Designing a nanobody against a bacterial acyltransferase

An arginine on a loop marks the site studied here on bacterial 1-acyl-sn-glycerol-3-phosphate acyltransferase, an enzyme of phospholipid synthesis. All structures and outcomes below came from computation, and no affinity was measured.

Target sequence: MSSFLYLCARFLGKILFKTLFRLEVKGKENLADIGRICIISSNHESYLDPLILGLIFPRRLRYFSKKEMFSIPVLSFLIRQFGAIPIDRDESSSITMRQGVRVIRDGDWLVIFPEGTRSKTRELLAPKEGLGFLHYKTGAPIIPVYISGAGRALPVGAKFIRFTKIKVFIGEKISIGGKDYKYTAEKVMEAIKGLKER

Starting nanobody: QVQLVESGGGSVQAGGSLRLSCAASGYNISKYNLAWFRQAPGKGDERVAVINIKKGTTNYADSVKGRFTISQDNAKNTVYLQMNSLKPEDTALYYCASYTETGDYPPYTNWGQGTQVTVSS

Folding the sequences together gives this model.
Amino acid sequence: MSSFLYLCARFLGKILFKTLFRLEVKGKENLADIGRICIISSNHESYLDPLILGLIFPRRLRYFSKKEMFSIPVLSFLIRQFGAIPIDRDESSSITMRQGVRVIRDGDWLVIFPEGTRSKTRELLAPKEGLGFLHYKTGAPIIPVYISGAGRALPVGAKFIRFTKIKVFIGEKISIGGKDYKYTAEKVMEAIKGLKER
Amino acid sequence: QVQLVESGGGSVQAGGSLRLSCAASGYNISKYNLAWFRQAPGKGDERVAVINIKKGTTNYADSVKGRFTISQDNAKNTVYLQMNSLKPEDTALYYCASYTETGDYPPYTNWGQGTQVTVSS
Repeated sequence: MSSFLYLCARFLGKILFKTLFRLEVKGKENLADIGRICIISSNHESYLDPLILGLIFPRRLRYFSKKEMFSIPVLSFLIRQFGAIPIDRDESSSITMRQGVRVIRDGDWLVIFPEGTRSKTRELLAPKEGLGFLHYKTGAPIIPVYISGAGRALPVGAKFIRFTKIKVFIGEKISIGGKDYKYTAEKVMEAIKGLKER
Repeated sequence: QVQLVESGGGSVQAGGSLRLSCAASGYNISKYNLAWFRQAPGKGDERVAVINIKKGTTNYADSVKGRFTISQDNAKNTVYLQMNSLKPEDTALYYCASYTETGDYPPYTNWGQGTQVTVSS
């Protein structure tokens, strides 16, 4: 994807979300000490979530998305512009994790939804364990994020978009460093829950 | 077109000193906050020093307090990192970054490619 097309799509998307969803972001000061590599970890309630995150962060974001999402023409165009990486449901978790490490090393920030895609695949690493592995393997700090309102704007199964107010809360970075991937994921989930209660 | 270029890296024995430079082109650094980051082998990034132009303040990571000093020469459009009493743990790729605090989110960042510092026992 061209960097110019991404910048144009991002600019237009920011205007659209500010006007239609009255997008509001809090906690952006927590990004001040984040280096070249970072993992963004957020709740996931809506198809809009990756697009919202792509609009608000200063770096290009990448995230894994089911191949089926790429068959919807307008959506496929938008999510490709915002860094979606197609994954096959039959693809092994080790291949997906190697892709994640490569994305971070290439200087893109990676989005991981710790609640998962609700996929019940028989992968070697669960989505939560994948977050811990990527954090350990790359050393990238984790920024917890809570998105409010997106689930009401485009709930699963909805026929049309509701233009509700969307708020995004950015928390303090998390860097644990150990091989206890489940513990890392649990701490990130706790941080996201704490942002929800604000 | 903004560019940040680091220099001054190299090899030094423990207890030695190095001074890193970060030269900026394409903008005036006096209008930005600048920071030095480091990435040790197999580890994530650490912000070791920052200079906040608007507040006139500097901040340091606990790991380098008292040993590192960040400074700025606006005439040369350059930020420096003086590193004294170097330890093997300070071995890392050091790079500088700039950002502007604005009313808009998020902070705008630019990154240098980095300069290697190696501290031997």

Residues are numbered sequentially along each chain, without an antibody numbering scheme. That arginine, the target's R36, was held by the binder's framework residues Q39, D45, Y95 and W111. In the binder's CDR3 loop, Y105 lay against the target's helical K28 and L31, and P106 against its loop residue P58. Each trial mutated the working design, the best binder so far, and was compared with it.

Trial 1, Y99→D/Y105→K in CDR3, scored about level with the starting design and was set aside. Y99 had no stable contact, while Y105 had rested on the target's K28 and L31. The variant could not be placed reliably, so what the new charges did is unknown.

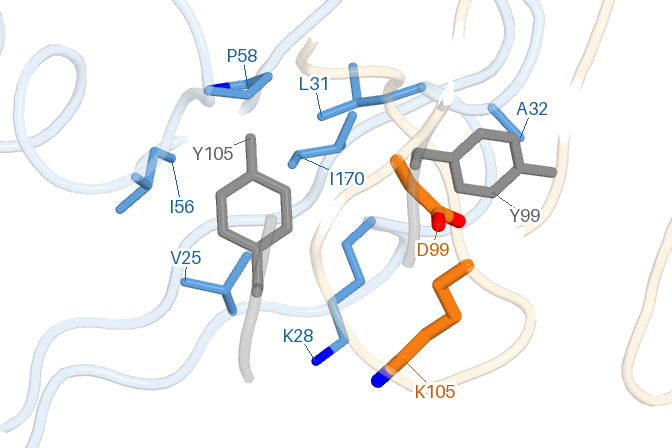
Y105→K and Y99→D on the earlier pose near target K28 and L31, with old side chains gray, new ones orange and target residues blue. Only one of the repeated predictions is pictured each time, with dashes for its possible hydrogen bonds; only those that persist from model to model count as bonds in the text.

In trial 2, the CDR3 mutations G103→D/P106→N/T109→V were predicted to be harmless but brought no gain. Of the three original residues, only P106 had touched the target, at P58. Again the pose was too uncertain to interpret.

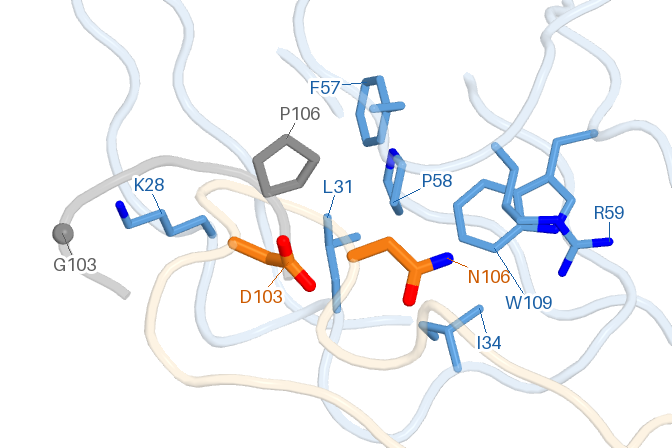
P106→N and G103→D on the earlier pose near target L31 and P58.

D104→Q/Y105→R, in trial 3, also left the score about where it was. Position 104 stayed free of the target, and arginine lost the tyrosine's contacts with K28 and L31. The binder's P106 moved to the target's A32 while P107 took over at P58, perhaps offsetting the loss.

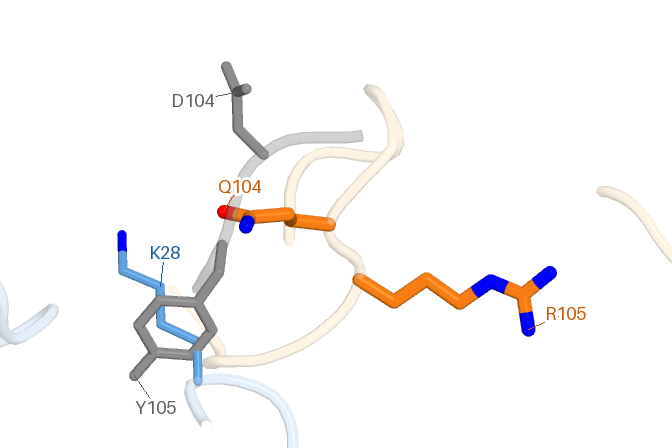
Y105→R and D104→Q near target K28, with the old binder laid onto the new pose.

Trial 4 introduced P107→I/T109→V in CDR3 and scored above the starting design. P107 had only grazed the target's L31, whereas isoleucine packed against both L31 and P58, and the new valine brushed P58. Branched hydrocarbon side chains plausibly suited this nonpolar surface, though the two mutations shared the credit. The binder's R47 also formed a salt bridge with the target's D33. This became the working design.

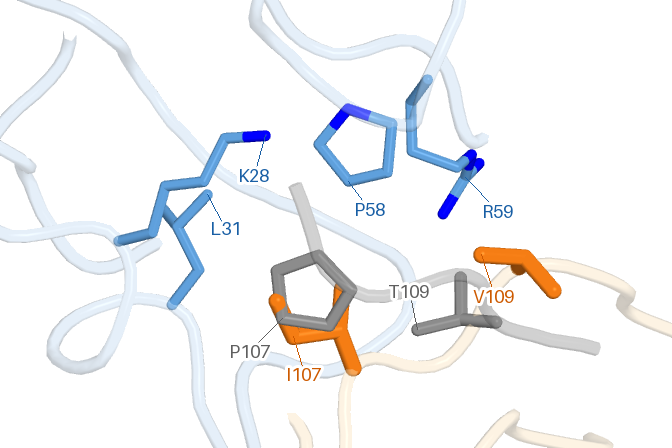
P107→I and T109→V with target K28, L31, P58 and R59.

Trial 5, G103→S/D104→E/Y105→W, scored far above the working design and replaced it. The tyrosine had lain against the target's K28 and E29. Tryptophan kept K28 and reached V25, L31, I56, F57, P58 and I170, a hydrophobic patch well matched to its broad ring system. Glutamate, one carbon longer than the idle aspartate, formed a salt bridge with K28, while S103 made no lasting contact. Burying the tryptophan is an attractive explanation, but this trial did not isolate it.

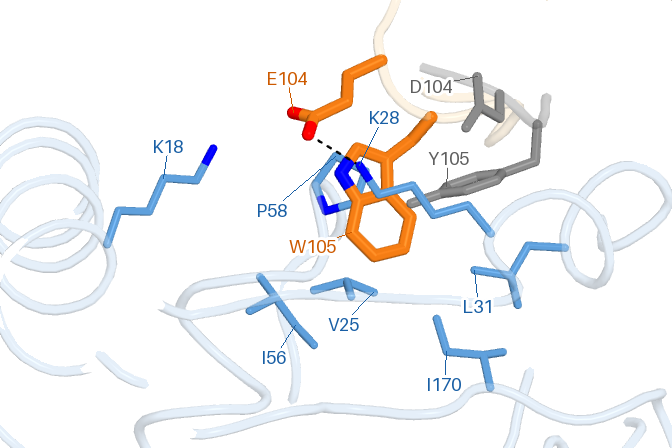
Y105→W and D104→E with target V25, K28, L31, I56, P58 and I170, the old binder laid onto the new pose.

The CDR3 pair P106→V/Y108→F, in trial 6, was predicted to be very harmful. P106 had been resting on the target's K28 and A32, and Y108 had a backbone hydrogen bond to R59. No reliable pose emerged. Proline restricts backbone rotation, so its removal may have unsettled the loop.

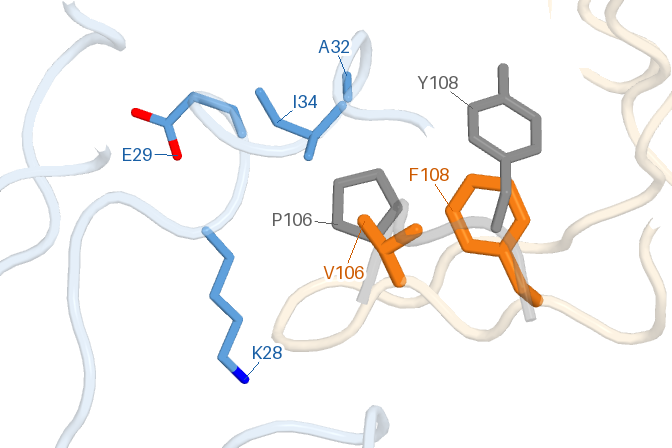
P106→V and Y108→F on the earlier pose near target K28, A32 and I34.

With P106→E/I107→T/Y108→I, trial 7 fell far below the working design. The binder shifted, and E106 paired with the target's K14 as E104 lost its bridge to K28. I107 had packed against the target's L31, P58, R59 and W109, but the smaller, more polar threonine only skimmed K28, L31 and P58. Position 108 lost its hold on R59. One new salt bridge apparently could not repay these losses.

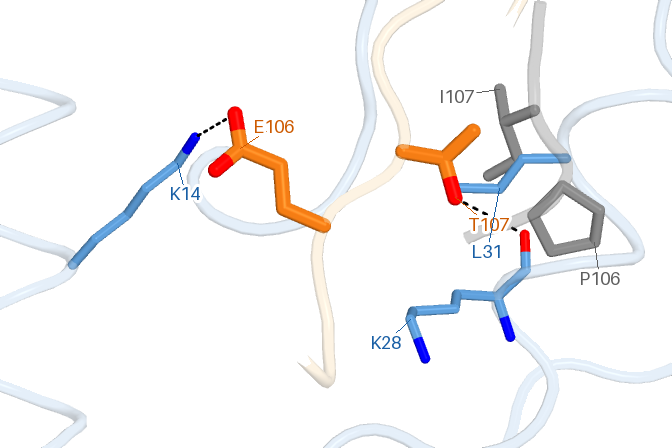
I107→T and P106→E with target K14, K28 and L31, the old binder laid onto the new pose.

Trial 8 made the single CDR3 mutation Y99→K, which was predicted to be helpful and was carried forward. Neither tyrosine nor lysine touched the target steadily. Elsewhere, the binder's D45 and Y95 gained contacts with the target's R36, while F37 and R47 lost some around A32 to I34. Any benefit was probably indirect, and the contacts do not establish its cause.

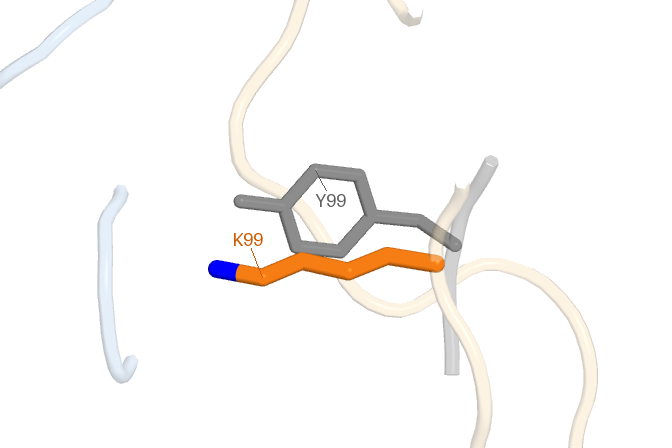
Y99→K, with no target residue close enough to be drawn.

Trial 9 combined E104→M/W105→F/P106→V/Y108→K and scored far below the new working design. The mutations removed the charge that paired with the target's K28, shrank the ring on the hydrophobic patch, replaced the proline and put a positive charge near R59. Without a dependable pose, the blame could not be divided.

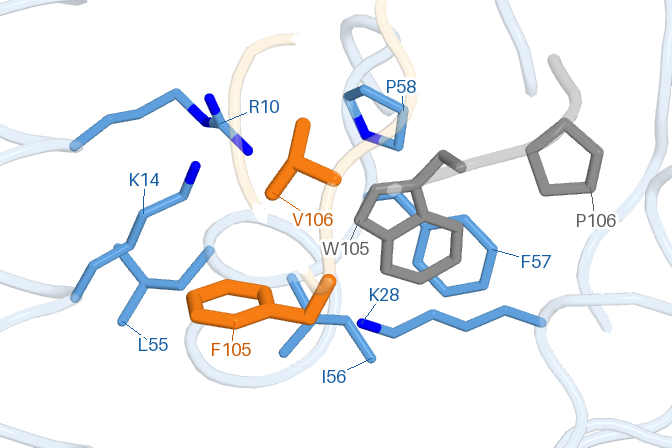
W105→F and P106→V on the earlier pose near target K28, I56, F57 and P58.

P106→Y alone, in trial 10, was predicted to be harmful. Proline had contacted the target's K28, E29 and A32. Tyrosine kept the last two and added a backbone hydrogen bond with D33, but the binder's W105 lost V25 and I107 lost the target's W109. This suggests that proline helped to seat its hydrophobic neighbors.

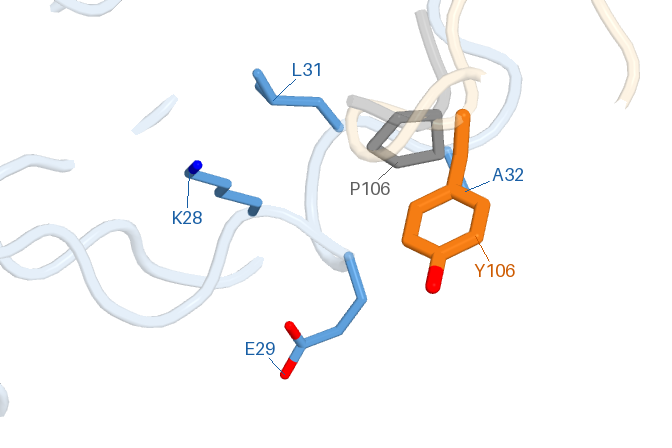
P106→Y with target K28, E29, L31 and A32.

Trial 11 tested P106→I, which scored far below the working design. Isoleucine retained only the target's E29, and the binder's W105 withdrew from V25 and I170. Being nonpolar was evidently not enough here, and proline's compact, constrained ring seemed to be what mattered.

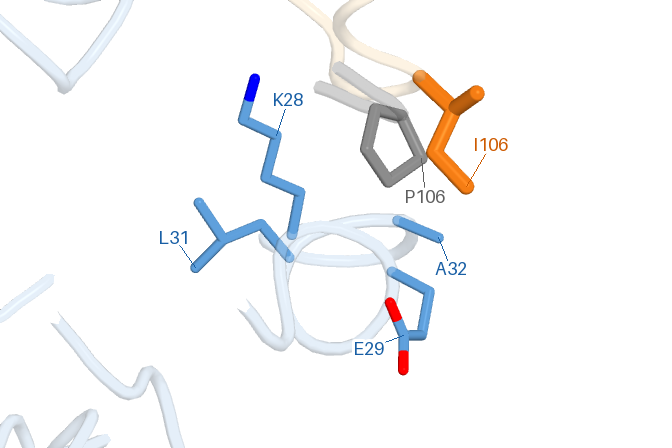
P106→I with target K28, E29, L31 and A32.

In trial 12, L34→M/Y108→F was predicted to be harmless, and the working design stayed. The binder's position 34, in CDR1, remained away from the target. Y108 had by now only light contact with the target's I34 and R59, and F108 made a backbone hydrogen bond to R59, which needs no side-chain hydroxyl. The neutral result points to the proline mutation as the likelier problem in trial 6.

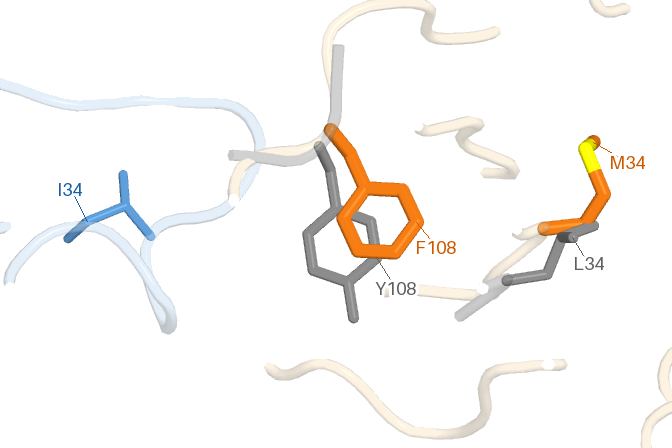
Y108→F and L34→M, with target I34 drawn.

Trial 13, P106→N/I107→S/V109→L, scored below the working design. Asparagine kept only a slight touch on the target's A32, and serine kept only L31 of the isoleucine's partners. Leucine lay against P58 as valine had. The binder's K99 gained a salt bridge with the target's D33, but W105 lost V25, and the polar gains appeared not to cover the lost packing.

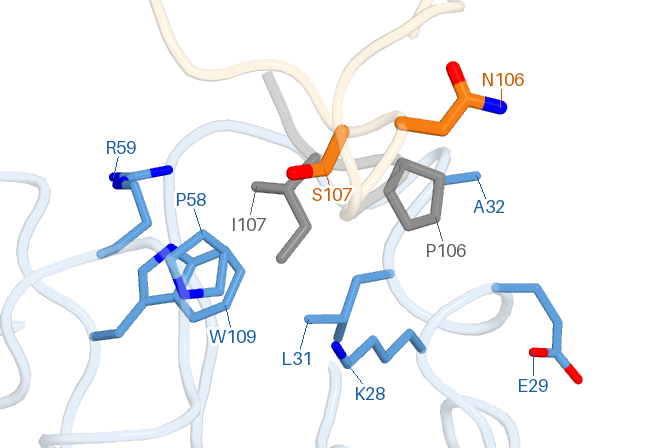
I107→S and P106→N with target L31, A32, P58 and W109.

The score hardly moved for N28→S/L34→M/W105→F/Y108→F in trial 14, which was not kept. The two CDR1 positions stayed off the target, and F108 just reached R59. Phenylalanine at 105 held the target's K28, L31, I56 and P58 while giving up V25, F57 and I170. A smaller aromatic ring thus seemed adequate, at least with P106 and I107 in place.

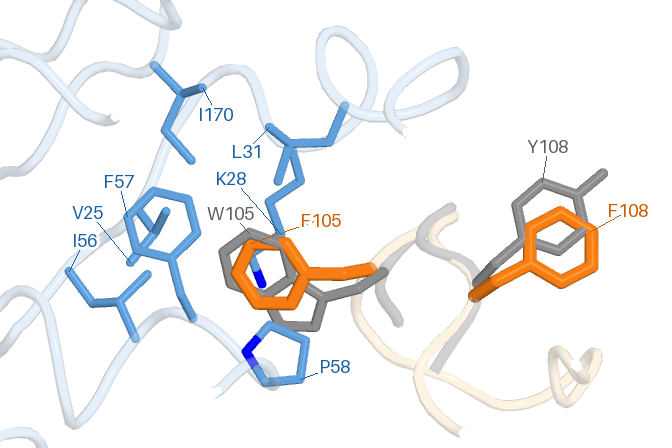
W105→F and Y108→F with target V25, K28, L31, I56, F57, P58 and I170.

Trial 15, E104→Q/W105→R/I107→L/Y108→H, was predicted to be strongly harmful. It neutralized the partner of the target's K28 and changed both main residues on the nonpolar surface. A charged arginine is a poor chemical match for that surface, but with no trustworthy pose this explanation remained tentative.

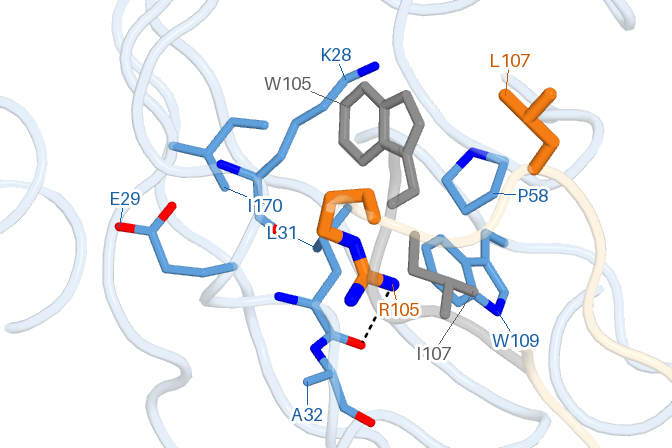
W105→R and I107→L on the earlier pose near target L31, P58, W109 and I170.

E104→I/P106→A/I107→V/Y108→F put trial 16 far below the working design. Both I104 and A106 lost steady contact with the target. Valine kept the target's L31, P58 and W109 but not R59, which F108 only brushed. The unchanged W105 lost V25 and F57, again consistent with poorer seating once the proline was gone.

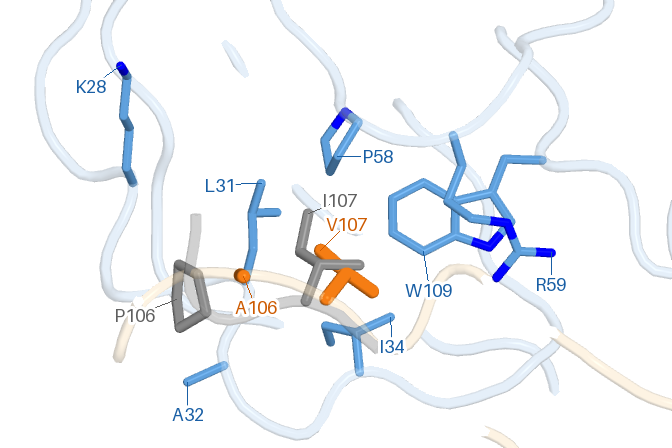
I107→V and P106→A with target L31, A32, P58, R59 and W109.

Trial 17 paired W105→R/P106→I, and the prediction was severely harmful. I106 lay against the target's K28, L31 and A32, but arginine kept none of the tryptophan's contacts. Since P106→I had already caused a large drop by itself, the arginine's share could not be separated.

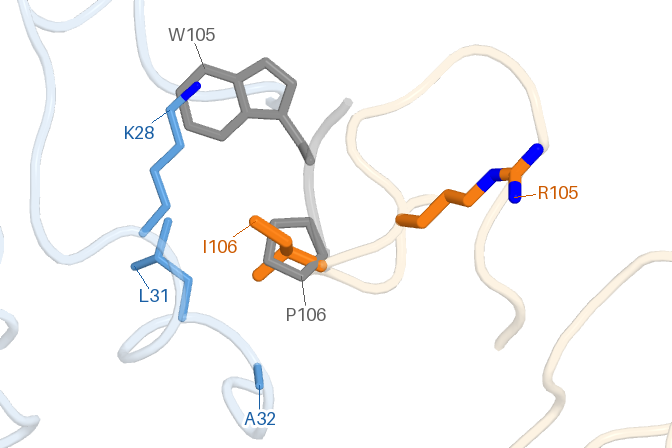
W105→R and P106→I with target K28, L31 and A32, the old binder laid onto the new pose.

Trial 18, L34→M/T57→S/E104→S/Y108→F, scored above the working design and was adopted. Serine at 104 exchanged the salt bridge to the target's K28 for a hydrogen bond. F108 bonded to R59 through its backbone, and the binder's V109 also packed against R59. The binder's M34 and S57, the latter in CDR2, made no stable contact. Because L34→M/Y108→F had been neutral, the gain probably involved one or both serines.

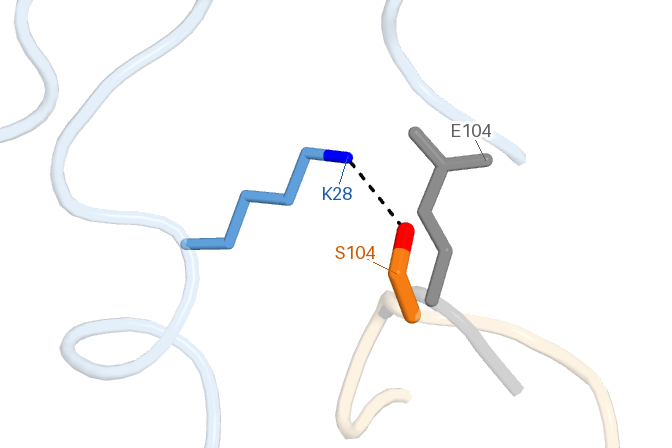
E104→S with target K28.

That variant was the best overall. It kept the mutations of trials 4, 5, 8 and 18, with serine superseding glutamate at 104, and scored far above the start with a confidently predicted interface.

Final nanobody: QVQLVESGGGSVQAGGSLRLSCAASGYNISKYNMAWFRQAPGKGDERVAVINIKKGSTNYADSVKGRFTISQDNAKNTVYLQMNSLKPEDTALYYCASKTETSSWPIFVNWGQGTQVTVSS

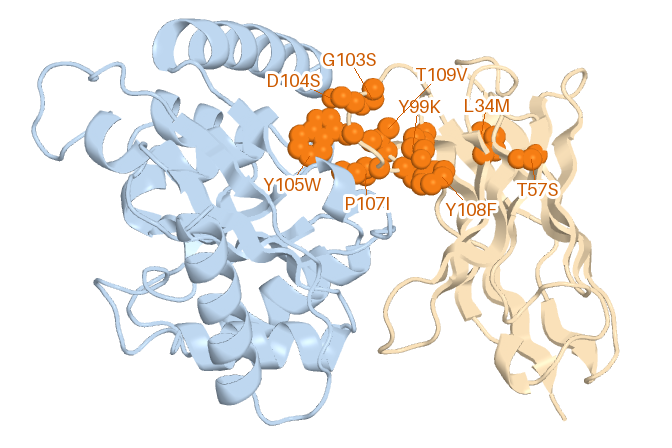
The final complex, target pale blue and binder pale orange, with side chains that differ from the start as orange spheres.

Against this target, the predictions favor a hydrophobic CDR3 core. Binder position 105 suits an aromatic ring, with tryptophan covering the target's L31, I56 and P58 and extending to V25, F57 and I170, and phenylalanine also tolerated. Position 106 favors proline against the target's K28 to A32 helix. Isoleucine at 107 fits among the target's L31, P58, R59 and W109, with valine at binder position 109 alongside. Around this core, the favored designs had serine or glutamate at 104 to meet K28, tyrosine or phenylalanine at 108 beside R59, and lysine at 99. The framework's D45, Y95 and W111 held the target's R36 and were never varied.

The predictions argue most clearly against replacing P106 once the core is in place. They also disfavor arginine at 105 and small polar residues at 107 in that setting, although those were tried only alongside other mutations. New salt bridges did not appear to make up for lost hydrophobic packing.